# Mutating a nanobody against a Myxococcus immunity protein

The target was Immunity protein 30 domain-containing protein from Myxococcus, or possibly one domain of it.

Target sequence: MELRRELEFYSKLSTPSDVEAFSRVLGRMASSKDRKYIPVMLSYLDDNTEHGDLMKEIIGMSESFGADDYVSTVVDMTGTLQDRAWDWLEIIHYRIFNSDELTTVYKDALAGHAEEAAVRGYLKEFLNGNPEKREHVEFVLAD

Starting nanobody, numbered sequentially along the chain: DVQLVESGGGLVQPGGSLRLSCAASESIFGFLSKAWYRQGPGEQRELVAVIKGGGKLEYADSVKGRFTISRDNAKNMVYLLMSNLRPEDTAVYYCNRNGKGPWGQGTQVTVSS

Co-folded model of the target and the binder:
């Protein structure tokens, strides 16, 4: 709770010191290894930001968690991130589908998920934009 | 930040074709290069074509049916295929994510007999 409020406090990114403080709080969240921070960090992804380097940090720090924790959180949030963070979500999925291990974890996390239909719809749009990932995406979509 | 480098411009006759390329300096951020703009002599920069989320394509009315935007995320490339070029297409062409961040030098397209 303290780290979450501290991150929010700096999240306007109004000054260079805000940006630096935001980055330090992200680092503390990642170092904690508490999976509850993955959705907190990912919730700040934003296609309209001037701070692309911070978005890279969010993704990298989220990826530093265990595969099950990270990938299950991505599946949980894919529906809600589409409007605000489509570009970053596309990068997240592309990087997951660079790994057979993470792709398998994704398939397992999606099966029976409450938002399964919405995530399947997203993956079809992802495939349209990234046909080179057909094998991995079709593996996830197969029953 | 990611550097975007435009190329493929040149001098072409009316009715000709060119393919512009936009290369990103980092592979993870090649997906962020998704729009082409142009600026003619004495004009403001205008949006030409964009790839939106889900691969949805939008074009300025002046180029619909003649220009095609595409991307290759494996190569970190965005392209603009320009066909049936007209003198009014003469401009410096730029690629950019969403009109924000630093602009590159662009690539000059000149359509003239």
């Amino acid at each position: 709770m303290e780290l979450r409020r501290e991150l929010e406090f700096y999240s306007k990114l109004s000054t260079p010191s805000d940006v630096e403080a935001f980055s330090r709080v992200l680092g503390r969240m990642a170092s904690s290894k508490d999976r509850k921070y993955i959705p907190v960090m990912l919730s700040y992804l934003d296609d309209n930001t001037e701070h692309g380097d911070l978005m890279k940090e969010i993704i990298g720090m989220s990826e530093s968690f265990g595969a099950d924790d990270y990938v299950s959180t991505v599946v949980d949030m894919t529906g809600t991130l589409q409007d605000r963070a489509w570009d970053w979500l596309e990068i997240i999925h592309y990087r997951i589908f660079n790994s057979d291990e993470l792709t398998t974890v994704y398939k397992d996390a999606l099966a029976g998920h409450a938002e399964e239909a919405a995530v399947r719809g997203y993956l079809k749009e992802f495939l349209n934009g990234n046909p080179e990932k057909r094998e991995h995406v079709e593996f996830v979509l197969a029953d | 930040d990611v550097q975007l480098v435009e190329s493929g411009g040149g001098l072409v006759q009316p009715g000709g074709s060119l393919r512009l390329s936009c290369a990103a300096s980092e592979s993870i951020f090649g997906f962020l290069s998704k729009a082409w703009y142009r600026q003619g002599p004495g004009e403001q920069r205008e949006l030409v074509a964009v790839i939106k989320g889900g691969g949805k394509l939008e074009y300025a009315d002046s180029v619909k049916g003649r220009f095609t935007i595409s991307r290759d995320n494996a190569k970190n490339m965005v392209y603009l295929l320009m066909s049936n070029l007209r003198p009014e297409d003469t401009a410096v062409y730029y690629c950019n994510r969403n009109g924000k961040g630093p602009w590159g030098q662009g690539t000059q397209v000149t359509v003239s007999s």

All structures and binding effects described here were computed, not measured.

## 1. F29L/K100T

The F29L/K100T variant was predicted to impair binding relative to the starting nanobody, which stayed the template (the best design so far). It replaced an aromatic ring in CDR1 with a smaller hydrophobic group and removed a positive charge from CDR3. Neither design could be placed reliably on the target, so no contact explained the difference.

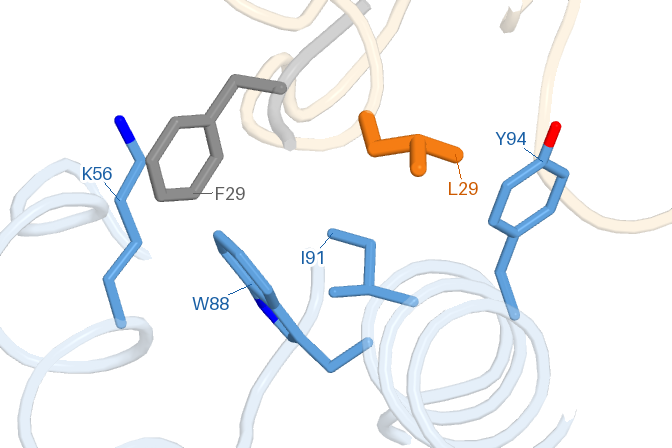
F29L near target residues Lys56, Trp88, Ile91 and Tyr94, with the old side chain gray, the new one orange and the target's residues blue. Each close-up shows one of several predicted models, with close polar atoms joined by dashes; only those that persist from model to model count as bonds in the text.

## 2. E26K/K34I

With E26K/K34I, both in CDR1, predicted affinity fell. The binder's position 26 switched from negative to positive, while its Lys34 gave way to a hydrocarbon unable to form salt bridges. The binding geometry remained uncertain, and either mutation could have been responsible.

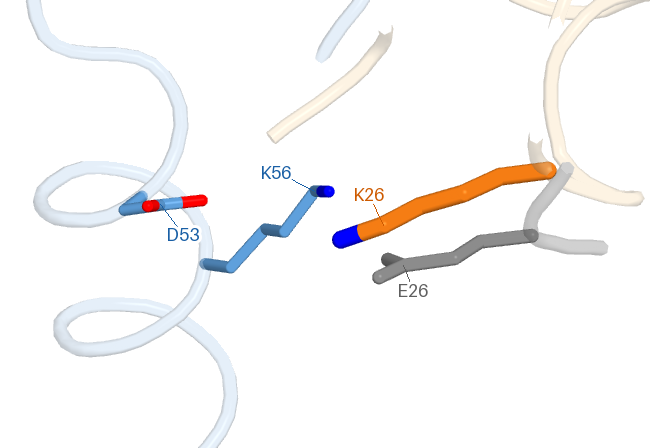
E26K beside the target's Asp53 and Lys56.

## 3. F29I/G54I

F29I/G54I gave a predicted loss. Branched isoleucines replaced the binder's Phe29 in CDR1 and its flexible Gly54 in CDR2. Both discarded variants lacking Phe29 had also carried a second mutation, so the ring's importance was only a suspicion, unsupported by dependable contacts.

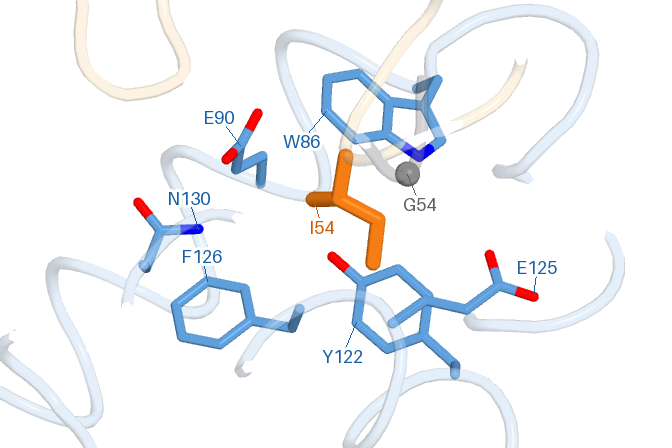
G54I with the target's Trp86, Glu90, Tyr122 and Phe126.

## 4. G53L/N98Y

The G53L/N98Y variant was less likely to bind, by the model. It added bulk to both CDR2 and CDR3. Crowding was conceivable, but could not be checked without a settled binding orientation.

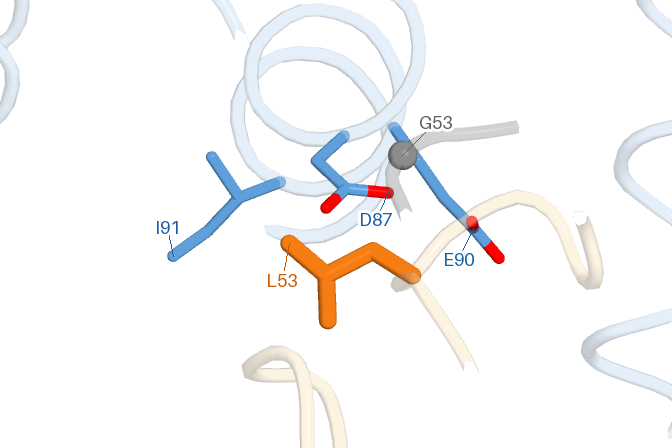
G53L near the target's Asp87, Glu90 and Ile91, with the old binder superimposed on the new pose.

## 5. F31M/K34N

F31M/K34N was predicted to diminish binding. Within CDR1, a rigid ring became a flexible methionine, and a long, charged lysine became a short, neutral amide. The complex was again too uncertain to show which change mattered, and neither was kept.

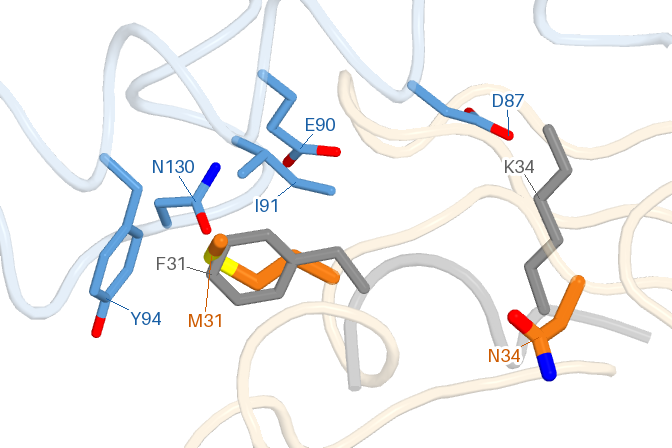
F31M and K34N with the target's Asp87, Glu90, Ile91 and Tyr94.

## 6. I28F/G53S

I28F/G53S left predicted binding about the same, so the template stood. CDR1 acquired an aromatic ring and CDR2 a small hydroxyl-bearing side chain. With no trustworthy contacts, two harmless changes could not be distinguished from two that cancelled.

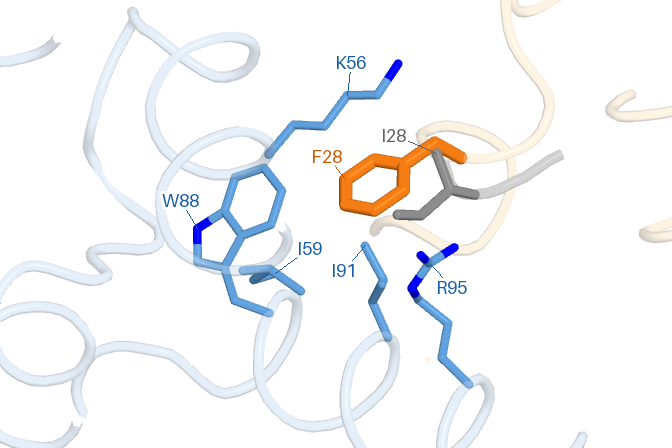
I28F among the target's Lys56, Ile59, Trp88, Ile91 and Arg95.

## 7. G53S

G53S alone produced a predicted loss. Glycine permits backbone angles that other residues disfavor, and CDR2 may have needed that freedom, although the unresolved interface could not confirm it. The result also suggested that I28F had offset a penalty in variant 6.

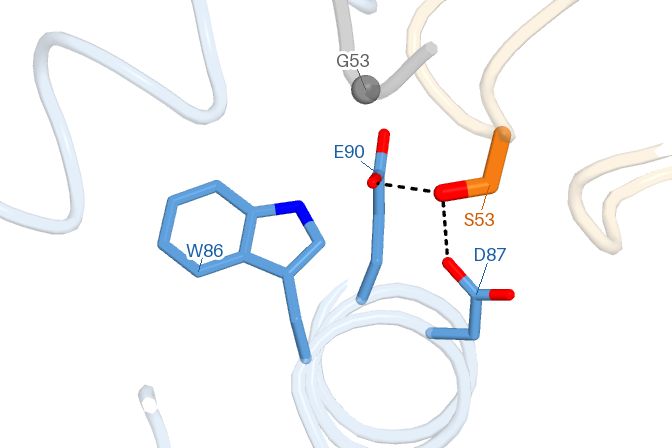
G53S near the target's Trp86, Asp87 and Glu90, with the old binder overlaid on the new pose.

## 8. I28V

For I28V, predicted affinity was essentially unchanged, and the mutation was not adopted. Valine kept the branched, hydrophobic character of this CDR1 position with one carbon fewer. The nanobody still lacked a well-defined docking position.

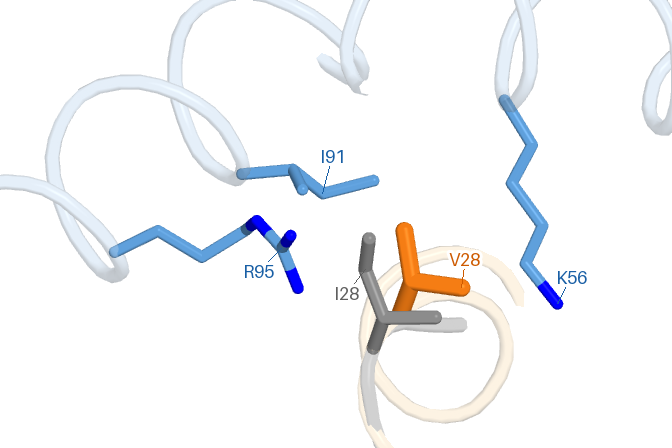
I28V alongside the target's Lys56, Ile91 and Arg95.

## 9. N98K

N98K was predicted to impair binding. It exchanged a compact amide in CDR3 for a long, positive side chain. The target was acidic overall, yet extra positive charge here did not help, and no reliable contacts showed why.

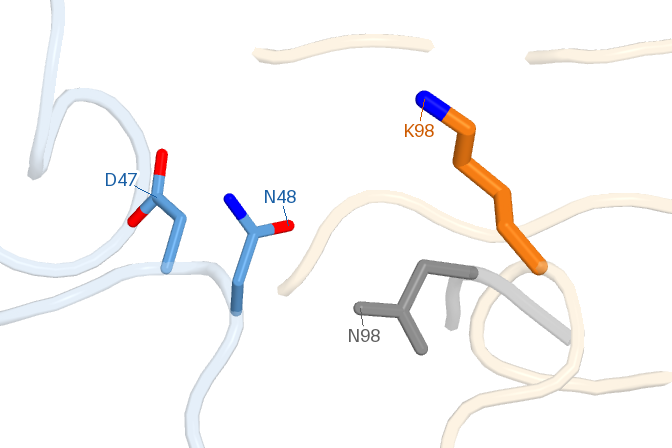
N98K next to the target's Asp47 and Asn48.

## 10. R97V

Predicted affinity dropped with R97V. The binder's Arg97, in CDR3, could donate hydrogen bonds and pair with acidic groups, whereas a valine side chain can do neither. Lost polar bonding was a plausible cause, though neither model established a partner.

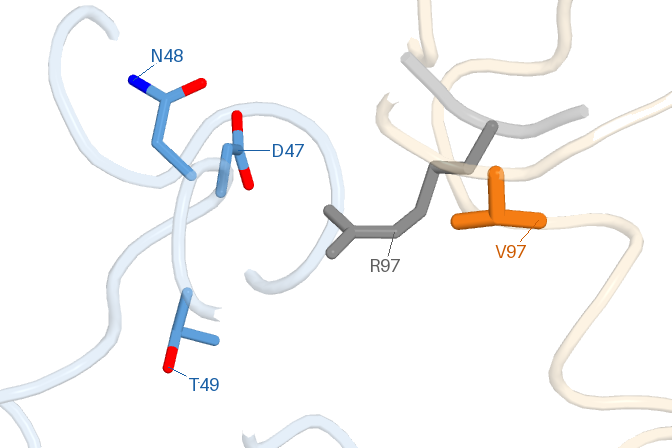
R97V near the target's Asp47, Asn48 and Thr49.

## 11. G54V/R97L

G54V/R97L made the nanobody less likely to bind, by the model. Position 54 in CDR2 gained a branched side chain, and position 97 in CDR3 again turned hydrophobic. Given variant 10, losing the arginine might have been enough, but the placement was too doubtful to tell.

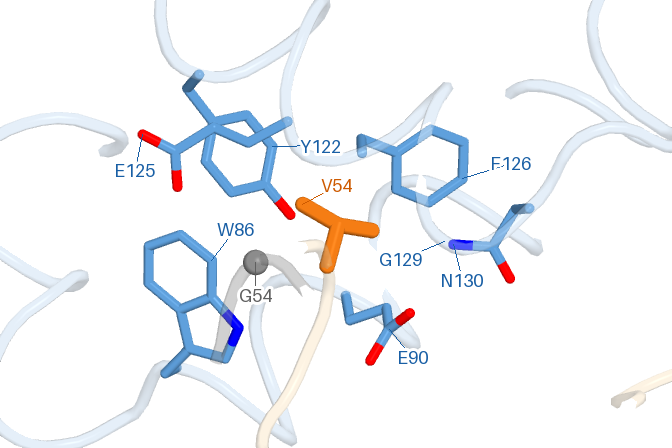
G54V with the target's Trp86, Glu90, Tyr122 and Phe126.

## 12. N98L/K100P

The CDR3 pair N98L/K100P brought a predicted loss. Leucine removed the binder's amide at position 98, while proline removed a charge and constrained the backbone. Interface details offered no explanation, though every replacement of the binder's Asn98 so far had appeared in a poorer variant.

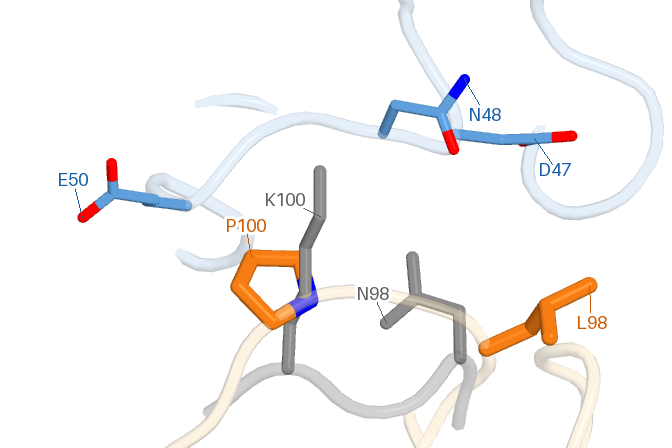
N98L and K100P near the target's Asp47, Asn48 and Glu50.

## 13. G54I

G54I by itself made no appreciable difference to predicted binding and was set aside. The pose stayed uncertain, but this CDR2 position apparently tolerated bulk. That pointed to F29I as the likelier cause of the decline in variant 3.

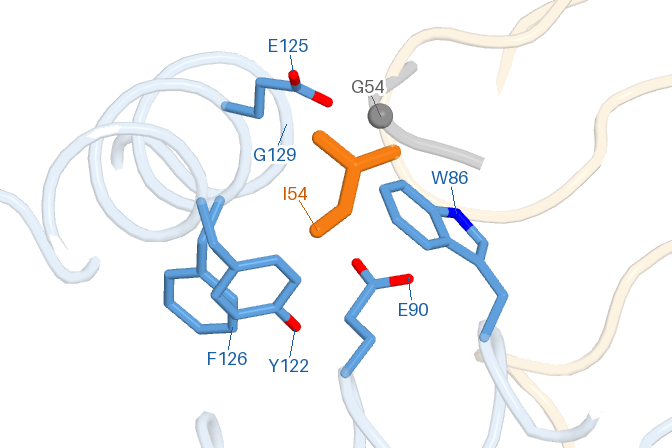
G54I beside the target's Trp86, Glu90, Tyr122 and Phe126.

## 14. F31M

F31M alone was predicted to improve binding and became the new template. Where the binder had previously lacked a convincing pose, its Met31 in CDR1 now rested against the target's Glu90, Ile91 and Tyr94. Methionine's pliable, nonpolar chain may have fitted this helical surface more easily than a rigid ring.

Since variant 5 had contained the same mutation, K34N was the probable source of that earlier setback.

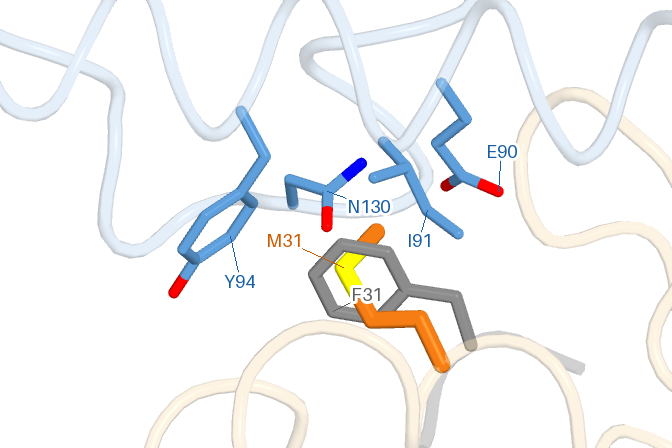
F31M with the target's Glu90, Ile91, Tyr94 and Asn130.

## 15. I28F/N98D

Adding I28F/N98D to the Met31 template caused a large predicted loss, and the pair was discarded. In the template, the binder's Ile28 in CDR1 had leaned on the target's Arg95, and its Asn98 in CDR3 had hydrogen-bonded to the backbone of the target's Asp47. The variant no longer had a credible pose.

An aspartate side chain normally cannot donate a hydrogen bond as asparagine does, and its charge could have been repelled by the target's Asp47. That made N98D the likelier culprit, although it was not tested alone.

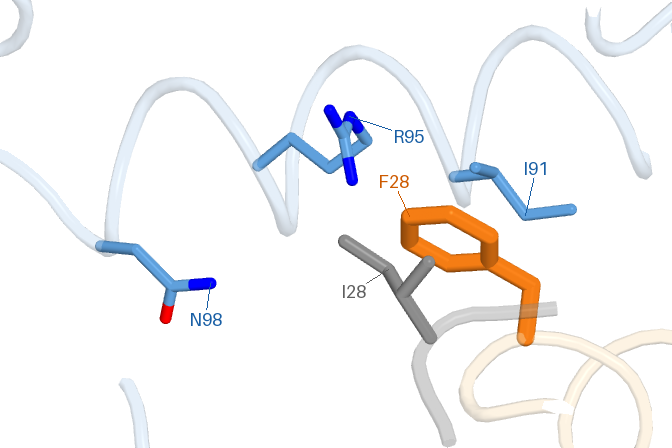
I28F near the target's Ile91, Arg95 and Asn98.

## 16. I28F/S33I

The CDR1 pair I28F/S33I was predicted to boost binding greatly, and this variant took over as the template. The binder's Ile28 had touched only the target's Arg95, whereas Phe28 nestled among the target's Lys56, Ile59, Trp88, Ile91 and Arg95. Those hydrophobic residues, together with the hydrocarbon stems of lysine and arginine, offered a suitable setting for a broad ring.

Neither Ser33 nor Ile33 of the binder made lasting contact with the target. The ring was thus the more visible explanation, but isoleucine might have helped shape the loop, and the credit could not be divided.

The predicted gain came despite apparent costs. The binder's Glu26 lost its packing and salt bridge with the target's Lys56, and its Phe29 left the target's Trp88. Its framework Asp72 also came close to the target's similarly charged Glu132.

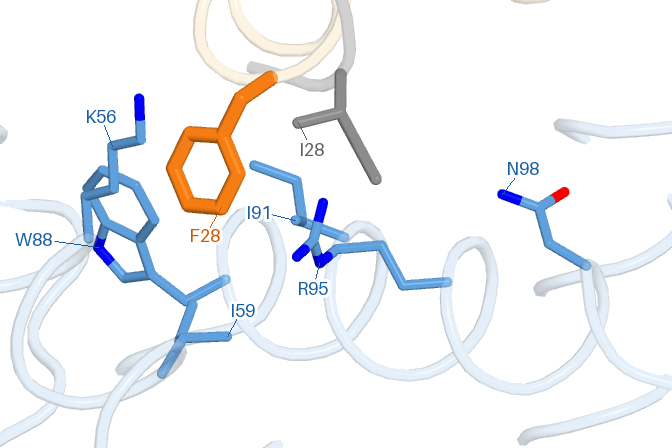
I28F surrounded by the target's Lys56, Ile59, Trp88, Ile91 and Arg95.

## 17. M31F

Predicted affinity fell when M31F restored the original CDR1 residue, so methionine was retained. In this template the binder's Met31 lay against the target's Ile91 and Tyr94. Phe31 kept those partners and also reached the target's Glu90, but the binder's framework Arg71 lost its hydrogen bond to the backbone of the target's Gly129.

The unfavorable approach of binder Asp72 to target Glu132 disappeared as well, suggesting that the stiffer ring had shifted the nearby framework. Touching more of the target had not meant a better predicted fit.

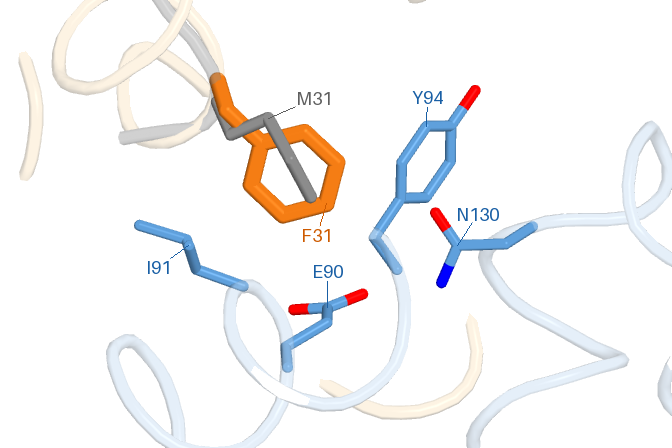
M31F against the target's Glu90, Ile91, Tyr94 and Asn130.

## The best design and what the target favored

The best design was variant 16, carrying I28F/F31M/S33I. It had a confidently modelled interface and was predicted to bind far better than the starting nanobody.

Final sequence: DVQLVESGGGLVQPGGSLRLSCAASESFFGMLIKAWYRQGPGEQRELVAVIKGGGKLEYADSVKGRFTISRDNAKNMVYLLMSNLRPEDTAVYYCNRNGKGPWGQGTQVTVSS

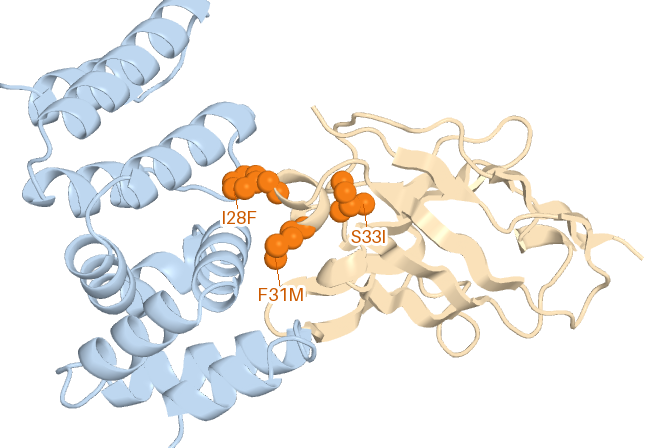
The whole final complex, with the target pale blue, the binder pale orange and the side chains that differ from the start as orange spheres.

The predictions favored a hydrophobic CDR1 laid across the target's helices around Trp88, Ile91 and Tyr94. On the binder, that meant an aromatic ring at position 28, adopted together with Ile33, and a flexible methionine at 31. The binder's Phe29 covered the target's Gly52, Asp53 and Lys56, while its Leu32 met the target's Asp87, Trp88 and Ile91.

Positive side chains complemented the neighboring acidic patch. The binder's Lys34 formed salt bridges with the target's Asp87 and Glu90, its Arg97 with Asp87, and its Arg71 with Glu90. These two arginines also hydrogen-bonded to the target's backbone, at Asp47 and Gly129 respectively. In the framework, the binder's Asn73 lay against the target's Tyr94 and hydrogen-bonded to its Asn130.

The predictions argued against phenylalanine at binder position 31, against neutralizing Lys34 or Arg97, and against replacing Gly53 or Asn98. More tentatively, they also discouraged giving up the binder's Phe29 ring. Overall, they favored well-fitted nonpolar side chains in CDR1, with the positive charges facing the target's Asp87 and Glu90 left intact.